Client: The target is RimM N-terminal domain-containing protein: MQEKLMRIGEIVNTVGIKGTVKVLLDSNLDINDLSNFKLCFYQTNSKVFIPLQIKTLEVKNNTLLISFIDFENINDVQKFRNQILYAPIEIEAFSLIPHWTEYKIETELGEGIVIDWMNNSVQYLIKIRVQNHDFWVPMVDEYLVVKNDETKTIQLKNIRGLM

My starting antibody Fv, with heavy (HC) and light (LC) chains each numbered sequentially, is: VH: EVQLLESGGGLEQPGGSLRLSCVVSGFTFSSFDMNWVRQAPGKGLEWVAIISYDGSKKYHADSVKGRFTISRDDSKNTLFLQMNNLRAEDTAVYYCTTLRSRPRRRDSDFWGQGTLVTVSS VL: DIVMTQSPLSLPVSPGEPASISCRSTQSDPREPRFLLDWYLQKPGQSPQLLIYLAVIQFSGVPDRFSGSGSGTYFTLKISRVEAEDFGVYYCVQRQEYPRTFGQGTKLEIK

Co-folded model of the target and the binder:
């Protein structure tokens, strides 16, 4: 029942002289809500996680510009270059994007495949092909029975009206 | 609206038994780990026990291990604490709470009002 | 077991003044950084209410005058300007391991 961290990206450079670093986010992340993203970690060579309190945060495409409390000049942050940054899962700032096309689809209409996917800022939708019909299915309880990440299977229900 | 309503407290003799209940509404009870925390009169908070959301794991504080048993009935949205072989030091207000256990959402920290257990000769 | 030690145990303060409360933990493995620390307030006759989680994150609806800091084994809760509703007993609690353990409490009281 221990708190878990997730890898979010790598500090790739310093920016300016005031202790801001540039973080390249991992490509398999969604950004949810950064309002509580005030704490992150890096791991030392001895595998110890060291906390950093975030002072300022700016999002640019797939990068973050971050400064830290108590690290106020470039000399303070040079050592962070190439460090992997981690966030507590509990803050709900990031989530992993599923590899949707790896999943097998099971429905009342038979087996299918995922041919496309999207996130409309509220929920994920997958586009499935079942018996030569292509249609979008929202990943919500009305249609989703189970997503099993170990077997890479998604079981759906009530999809007939979506065709 | 979230509610956690404890009941089953009262006066009992040393060596006696009580069963505390906590009826939950306003959140999906079966998704949450649940805890009992107690507070002796005029004293601080002490964690007593936790049960996982699926009931598969239970942990008890050493001070109550072997005497108290946490359990849950998800069909009734109810958390329980069976208290056997009561001692005077078990006298406390007992709180039903999520105590930042799973899930640890930004807006989920739920506590009941507490129920008083008094163990006295 | 992780022992949480709060200081001070009693803190008399006038409304409008700042307050600072500390919490120190024991650690048997210094390589495991501590950040799973939460702060609670218990007002007289009430259940505990969460103020700060993960040492530094304000819980939903908590006023900005409350802030948390610290890491490792030393943590601080600060109130920038004490209000009348802030009086009560403050507890830290660690979530690093079982058993969960609370500090002894700090009573914030009117001077």
């Amino acid at each position: 029942m221990q708190e878990k961290l997730m890898r979010i990206g790598e500090i790739v450079n310093t920016v300016g002289i005031k202790g801001t670093v540039k973080v390249l986010l991992d490509s398999n992340l969604d950004i949810n809500d950064l309002s509580n993203f005030k704490l992150c970690f890096y791991q030392t060579n001895s595998k110890v996680f060291i906390p950093l309190q975030i002072k300022t945060l700016e999002v640019k495409n797939n990068t973050l510009l971050i400064s830290f409390i108590d690290f106020e000049n470039i000399n303070d942050v040079q050592k962070f270059r190439n460090q992997i940054l981690y966030a507590p899962i509990e803050i709900e700032a990031f989530s992993l994007i599923p590899h949707w096309t790896e999943y097998k689809i099971e429905t009342e209409l038979g087996e299918g495949i995922v041919i496309d996917w999207m996130n409309n800022s509220v929920q994920y939708l997958i586009k499935i092909r079942v018996q030569n019909h292509d249609f979008w299915v929202p990943m919500v309880d009305e249609y989703l029975v189970v997503k099993n990440d170990e077997t890479k299977t998604i079981q759906l229900k009530n999809i007939r009206g979506l065709m | 609206e979230v509610q956690l309503l404890e009941s089953g407290g009262g006066l009992e003799q040393p060596g006696g038994s009580l069963r505390l209940s906590c009826v939950v509404s306003g959140f999906t009870f079966s998704s949450f780990d649940m805890n009992w925390v107690r507070q002796a009169p005029g004293k601080g908070l002490e964690w007593v026990a936790i049960i996982s959301y699926d009931g598969s794991k239970k942990y008890h504080a050493d001070s109550v291990k072997g005497r108290f048993t946490i359990s849950r009935d998800d069909s009734k949205n109810t958390l329980f604490l069976q208290m056997n072989n009561l001692r005077a030091e078990d006298t406390a207000v007992y709180y039903c709470t999520t105590l930042r256990s799973r899930p640890r959402r930004r807006d989920s920290d739920f506590w009941g009002q507490g129920t008083l257990v008094t163990v006295s000769s | 077991d992780i022992v949480m030690t709060q200081s001070p145990l009693s803190l008399p303060v006038s409304p409008g003044e700042p307050a600072s409360i500390s919490c120190r933990s024991t650690q048997s493995d210094p390589r495991e950084p501590r950040f799973l620390l939460d702060w609670y307030l218990q007002k007289p006759g009430q259940s505990p209410q969460l103020l700060i989680y993960l040492a530094v994150i304000q819980f939903s609806g908590v006023p900005d005058r409350f802030s948390g800091s610290g890491s490792g084994t030393y943590f601080t809760l600060k109130i920038s300007r004490v209000e009348a509703e802030d009086f009560g007993v403050y507890y830290c609690v660690q979530r690093q391991e079982y058993p969960r353990t609370f500090g002894q409490g700090t009573k914030l009281e009117i001077k």

Consultant: All structures and binding effects here are computed rather than measured.

Client: Should I expect LC Arg31Ile + Tyr53Lys to leave binding intact, or change it?

Consultant: LC Arg31 rests against target Val48, while LC Tyr53 grazes target Asn36 and Glu90. Expect a change, much for the worse. No reliable pose emerges, and neither mutation can be singled out.

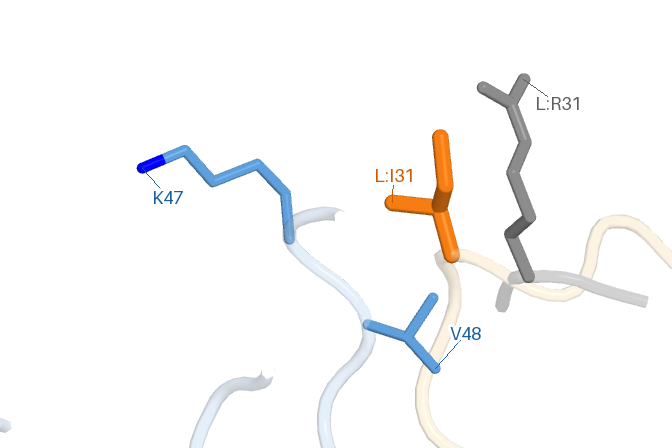
LC Arg31Ile overlaid on the earlier pose near target Lys47 and Val48, with the old side chain gray, the new orange and target residues blue. Here and below, any dashes link polar atoms that lie close in one sampled model; only those that persist from model to model count as bonds in the text.

Client: Is LC Tyr98Val expected to keep, gain or lose binding?

Consultant: LC Tyr98 contacts target Met1. The design is likely to keep binding, but is not carried forward. Valine finds no steady partner, while LC Ile57 picks up target Ile91, so the tyrosine's contact seems dispensable.

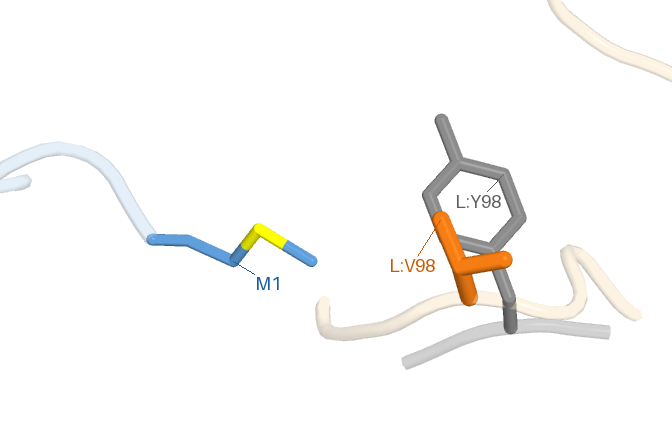
LC Tyr98Val beside target Met1.

Client: Would ordering LC Arg95Leu give me a better predicted binder?

Consultant: LC Arg95 forms a salt bridge with target Glu90. No, a far worse one is predicted, without a dependable pose. Leucine cannot pair with the carboxylate, which probably removes an anchor.

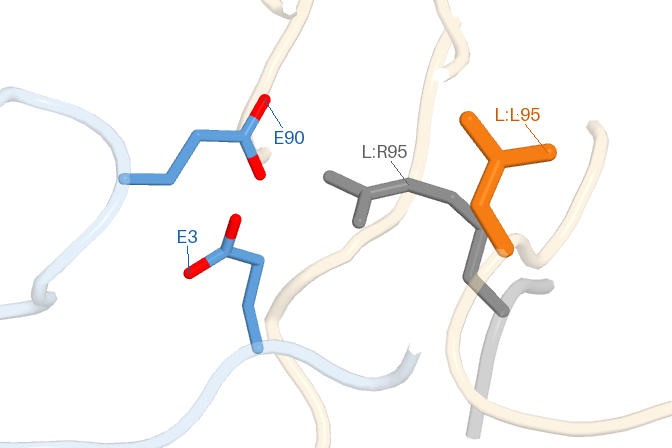
LC Arg95Leu near target Glu3 and Glu90.

Client: Should I expect LC Phe35Leu to change binding?

Consultant: LC Phe35, in CDR-L1, nestles among target Leu5, Leu39, Phe41 and Pro88. Expect much weaker binding, with no convincing pose. Leucine is hydrophobic too, but this patch may need a broad aromatic ring.

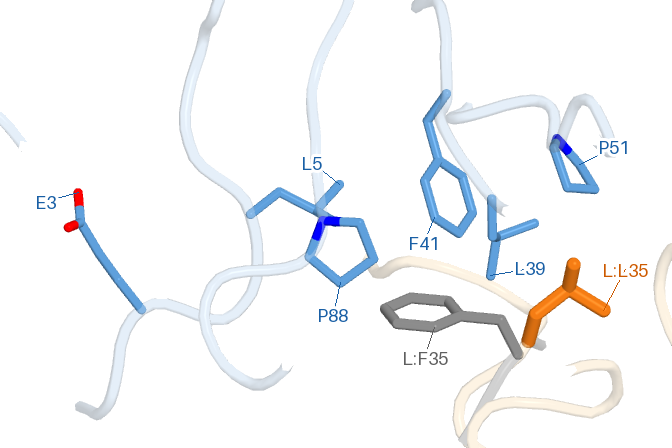
LC Phe35Leu among target Leu5, Leu39, Phe41 and Pro88.

Client: Is LC Leu54Gln + Arg100Leu likely to keep, gain or lose binding?

Consultant: LC Leu54 lies against target Glu90; LC Arg100 has no steady target partner. A large loss is predicted, and the pose becomes uncertain. Polar glutamine might pack poorly, or losing the arginine might disturb CDR-L3.

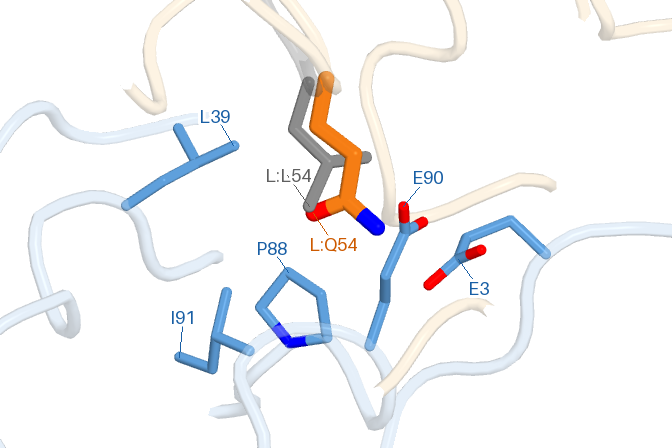
LC Leu54Gln overlaid on the earlier pose near target Pro88, Glu90 and Ile91.

Client: Would LC Phe35Tyr + Arg95Ser be a better design to order?

Consultant: The original residues hold the target's hydrophobic patch and Glu90, respectively. No, predicted binding is worse. LC Tyr35 keeps much of the packing and hydrogen-bonds with target Glu3 and Lys4, but LC Ser95 only brushes target Met1. HC Arg100 also loses its bridge to target Glu90, so the missing charge pairs plausibly outweigh the new bonds.

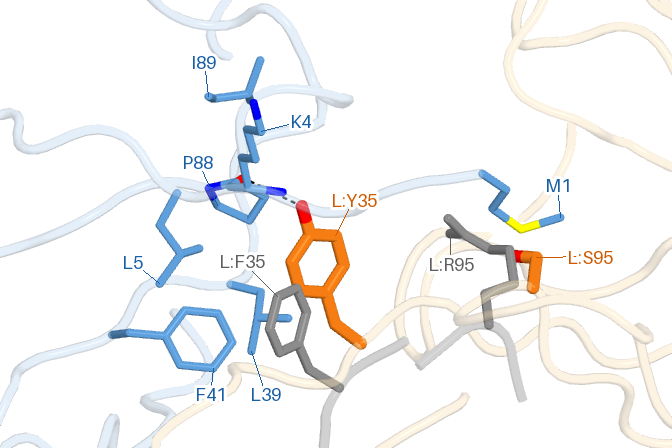
LC Phe35Tyr + Arg95Ser near target Met1, Lys4, Leu39 and Phe41.

Client: Should I expect HC Tyr59Arg + LC Tyr53Arg to leave binding intact?

Consultant: HC Tyr59 meets target Met1, and framework LC Tyr53 skims target Asn36 and Glu90. Expect a sharp change for the worse. Without a trustworthy pose, contacts cannot explain it.

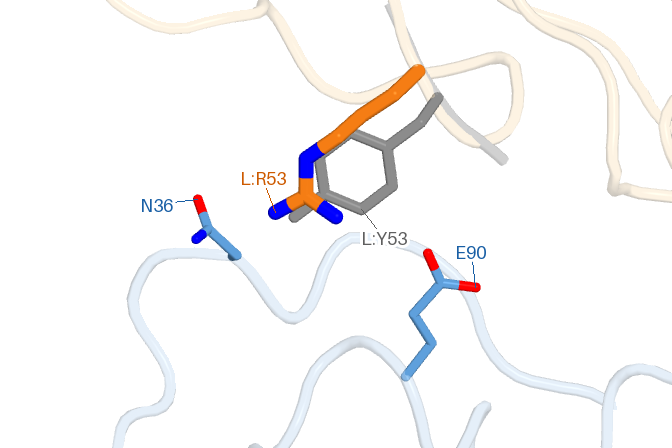
LC Tyr53Arg near target Asn36 and Glu90.

Client: Is LC Glu32Asn + Leu54Ile expected to keep, gain or lose binding?

Consultant: LC Glu32 hardly reaches target Gln2, while LC Leu54 contacts target Glu90. This design is likely to gain binding and becomes the best design so far. LC Asn32 has no steady partner, and LC Ile54 keeps leucine's contact. LC Arg31 gains a hydrogen bond to target Ser46's backbone, and LC Ile57 reaches target Ile91. The loops may settle better, though neither mutation earns the credit alone.

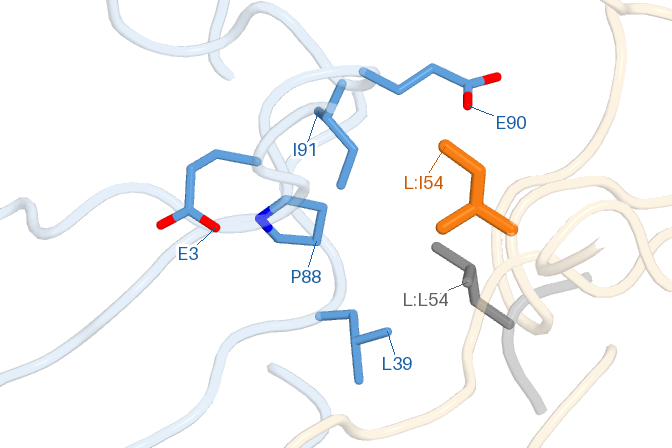
LC Leu54Ile near target Pro88, Glu90 and Ile91.

Client: Would adding LC Pro30Val + Arg95Met give me a better predicted binder?

Consultant: LC Pro30 touches target Val48 and shares a backbone hydrogen bond with target Phe49; LC Arg95 pairs with target Glu90. No, a worse one is expected. Valine preserves proline's contacts, but methionine finds no steady partner, making its lost charge the likelier cause. Elsewhere, HC Arg102 gains a hydrogen bond to target Glu90's backbone, and HC Arg106 loses a salt bridge with target Asp33.

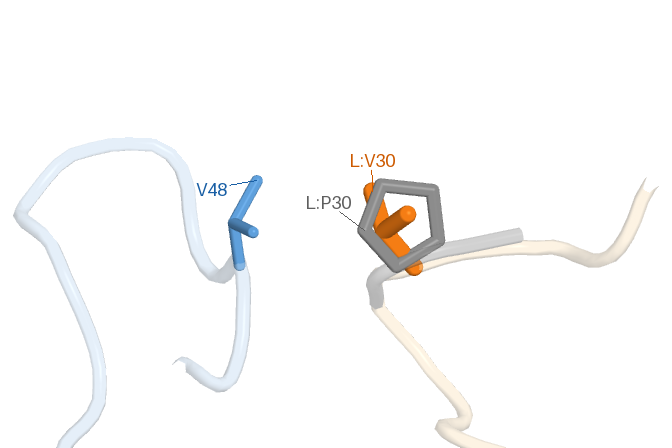
LC Pro30Val beside target Val48.

Client: Should I expect HC Arg104Val to alter binding?

Consultant: In the best design so far, HC Arg104 has no lasting target contact. Expect binding to stay about the same, so arginine remains. Valine leans on target Glu90, apparently adding little.

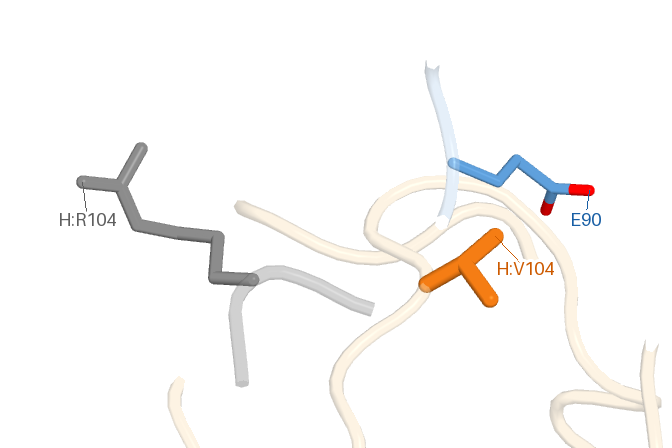
HC Arg104Val near target Glu90, with the old binder overlaid on the new pose.

Client: Is LC Arg31Glu likely to keep, gain or lose binding?

Consultant: LC Arg31 hydrogen-bonds to target Ser46's backbone and lies along target Lys47 and Val48. A loss is predicted. Glutamate retains only the lysine contact, although LC Ile54 gains target Ile91. Arginine's reach seems more useful than an opposite charge beside that lysine.

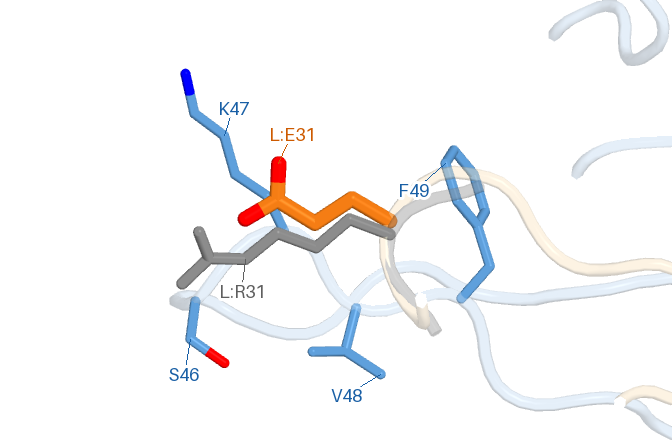
LC Arg31Glu alongside target Ser46, Lys47 and Val48.

Client: Would ordering LC Pro33Val + Phe35Leu improve predicted binding?

Consultant: LC Pro33 sits against target Phe41 and Phe49, while LC Phe35 covers the hydrophobic patch and target Lys4. No, expect a far worse binder, with no reliable pose. LC Phe35Leu was already damaging alone, so the proline's importance remains unclear.

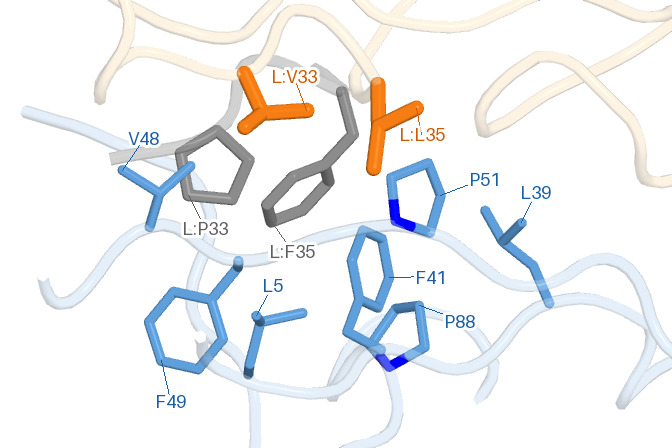
LC Pro33Val + Phe35Leu near target Leu39, Phe41 and Phe49.

Client: Should I expect HC Arg104Asp + LC Phe35Val to leave binding intact?

Consultant: HC Arg104 lacks a steady partner, whereas LC Phe35 fills that same patch. Predicted binding changes greatly for the worse, leaving no credible pose. Losing the ring is the likelier cause, though the added negative charge could contribute.

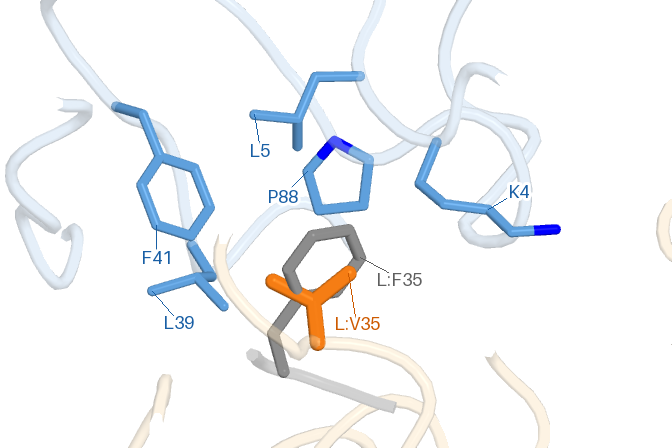
LC Phe35Val among target Leu5, Leu39, Phe41 and Pro88.

Client: Is HC Asp107Gly + LC Leu36Tyr expected to keep, gain or lose binding?

Consultant: HC Asp107 grazes target Asn36, and LC Leu36 contacts target Lys4. The modelled loss is large. Glycine makes no steady contact, tyrosine touches target Lys4 and Glu90, and LC Arg31 loses its bond to target Ser46. A looser CDR-H3 or crowding by tyrosine could be responsible.

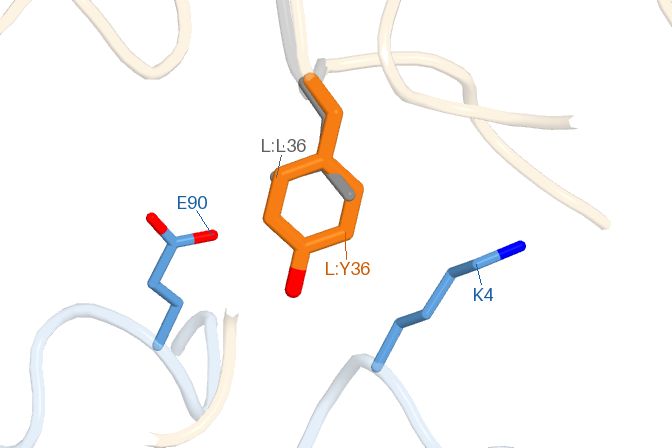
LC Leu36Tyr near target Lys4 and Glu90.

Client: Would ordering HC Arg100Phe + LC Ala55Met give me a better predicted binder?

Consultant: HC Arg100 forms a salt bridge with target Glu90; LC Ala55 has no stable contact. Yes, a better one is predicted, and both mutations carry forward. Phenylalanine only brushes target Glu90, while methionine reaches target Leu39. The links from HC Arg106 to target Asp33 and LC Arg31 to target Ser46 disappear. Added hydrophobic packing may outweigh these polar losses, but neither mutation is isolated.

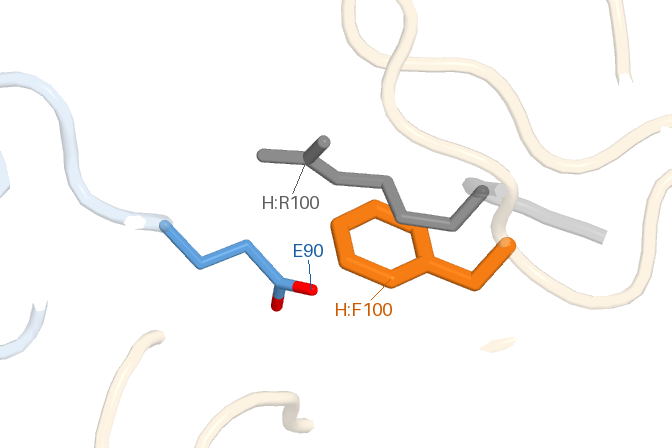
HC Arg100Phe beside target Glu90.

Client: Should I expect HC Arg106Lys to leave binding intact, or change it?

Consultant: HC Arg106 now has no steady target partner. Expect a change for the better, making this the best design so far. Lysine has no partner either; LC Ile54 gains target Ile91, and LC Ile57 leaves target Asn36. These contacts do not clearly explain the gain.

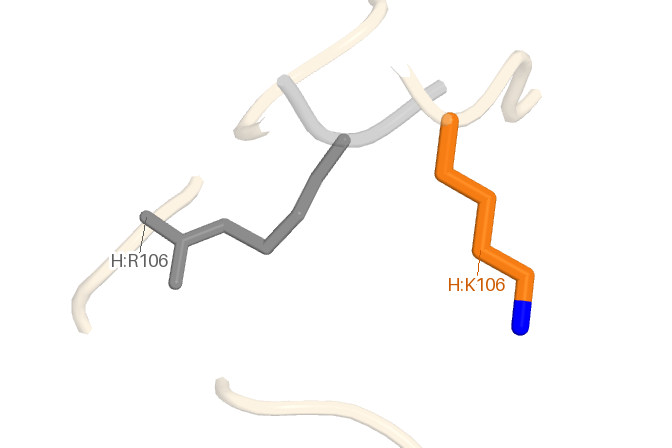
HC Arg106Lys, with no target residue close enough to show.

Client: Is LC Leu36Gly + Ile57Val likely to keep, gain or lose binding?

Consultant: LC Leu36 meets target Lys4, and LC Ile57 touches target Lys38 and Ile91. A large loss is expected. Glycine loses its contact, valine trades target Ile91 for Asn36, and HC Asp107 loses its hydrogen bond to that asparagine. The smaller side chains probably leave gaps.

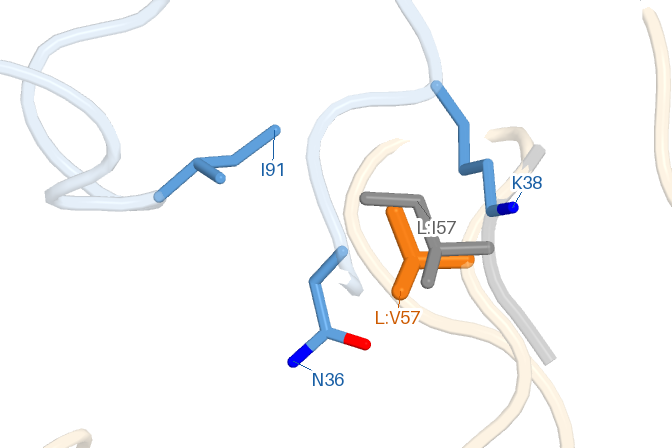
LC Ile57Val near target Asn36, Lys38 and Ile91.

Client: Which design is best overall?

Consultant: The one carrying HC Arg100Phe + Arg106Lys and LC Glu32Asn + Leu54Ile + Ala55Met. It has a confidently modelled interface and far better predicted binding than the start: VH: EVQLLESGGGLEQPGGSLRLSCVVSGFTFSSFDMNWVRQAPGKGLEWVAIISYDGSKKYHADSVKGRFTISRDDSKNTLFLQMNNLRAEDTAVYYCTTLFSRPRRKDSDFWGQGTLVTVSS VL: DIVMTQSPLSLPVSPGEPASISCRSTQSDPRNPRFLLDWYLQKPGQSPQLLIYIMVIQFSGVPDRFSGSGSGTYFTLKISRVEAEDFGVYYCVQRQEYPRTFGQGTKLEIK

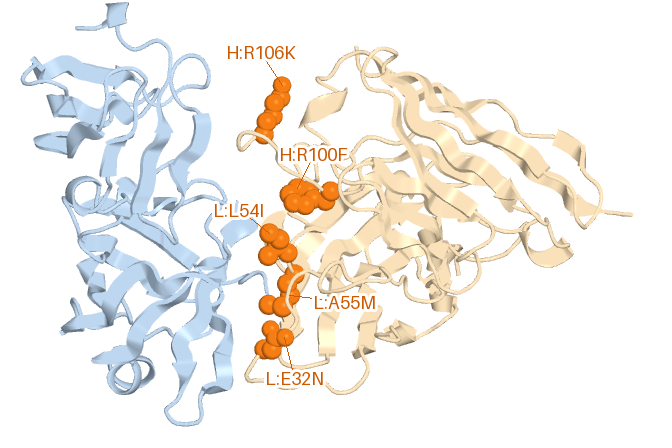
The final complex, with the target pale blue, the binder pale orange and mutated side chains as orange spheres.

Client: What does this target want from a binder?

Consultant: The predictions favor two anchors: an aromatic ring at LC 35 on target Leu5, Leu39, Phe41 and Pro88, and arginine at LC 95 paired with target Glu90. They also prefer LC Arg31's long side chain along target Lys47 and Val48.

Paired mutations suggest hydrophobic support around these: LC Leu36 on target Lys4, LC Ile54 and Ile57 on target Ile91, and LC Met55 on target Leu39. In the final model, LC Pro30 and Pro33 hold the strand around target Phe49, LC Tyr53 and HC Asp107 hydrogen-bond to target Asn36, and HC Arg102 and Arg105 cover target Glu90 through Glu92.

LC 98 and HC 104 appear to tolerate valine. The predictions argue against shrinking LC Phe35, neutralizing LC Arg95 or making LC 31 acidic. Less certainly, they also discourage a positive charge at LC 53 or a large size change at LC 36.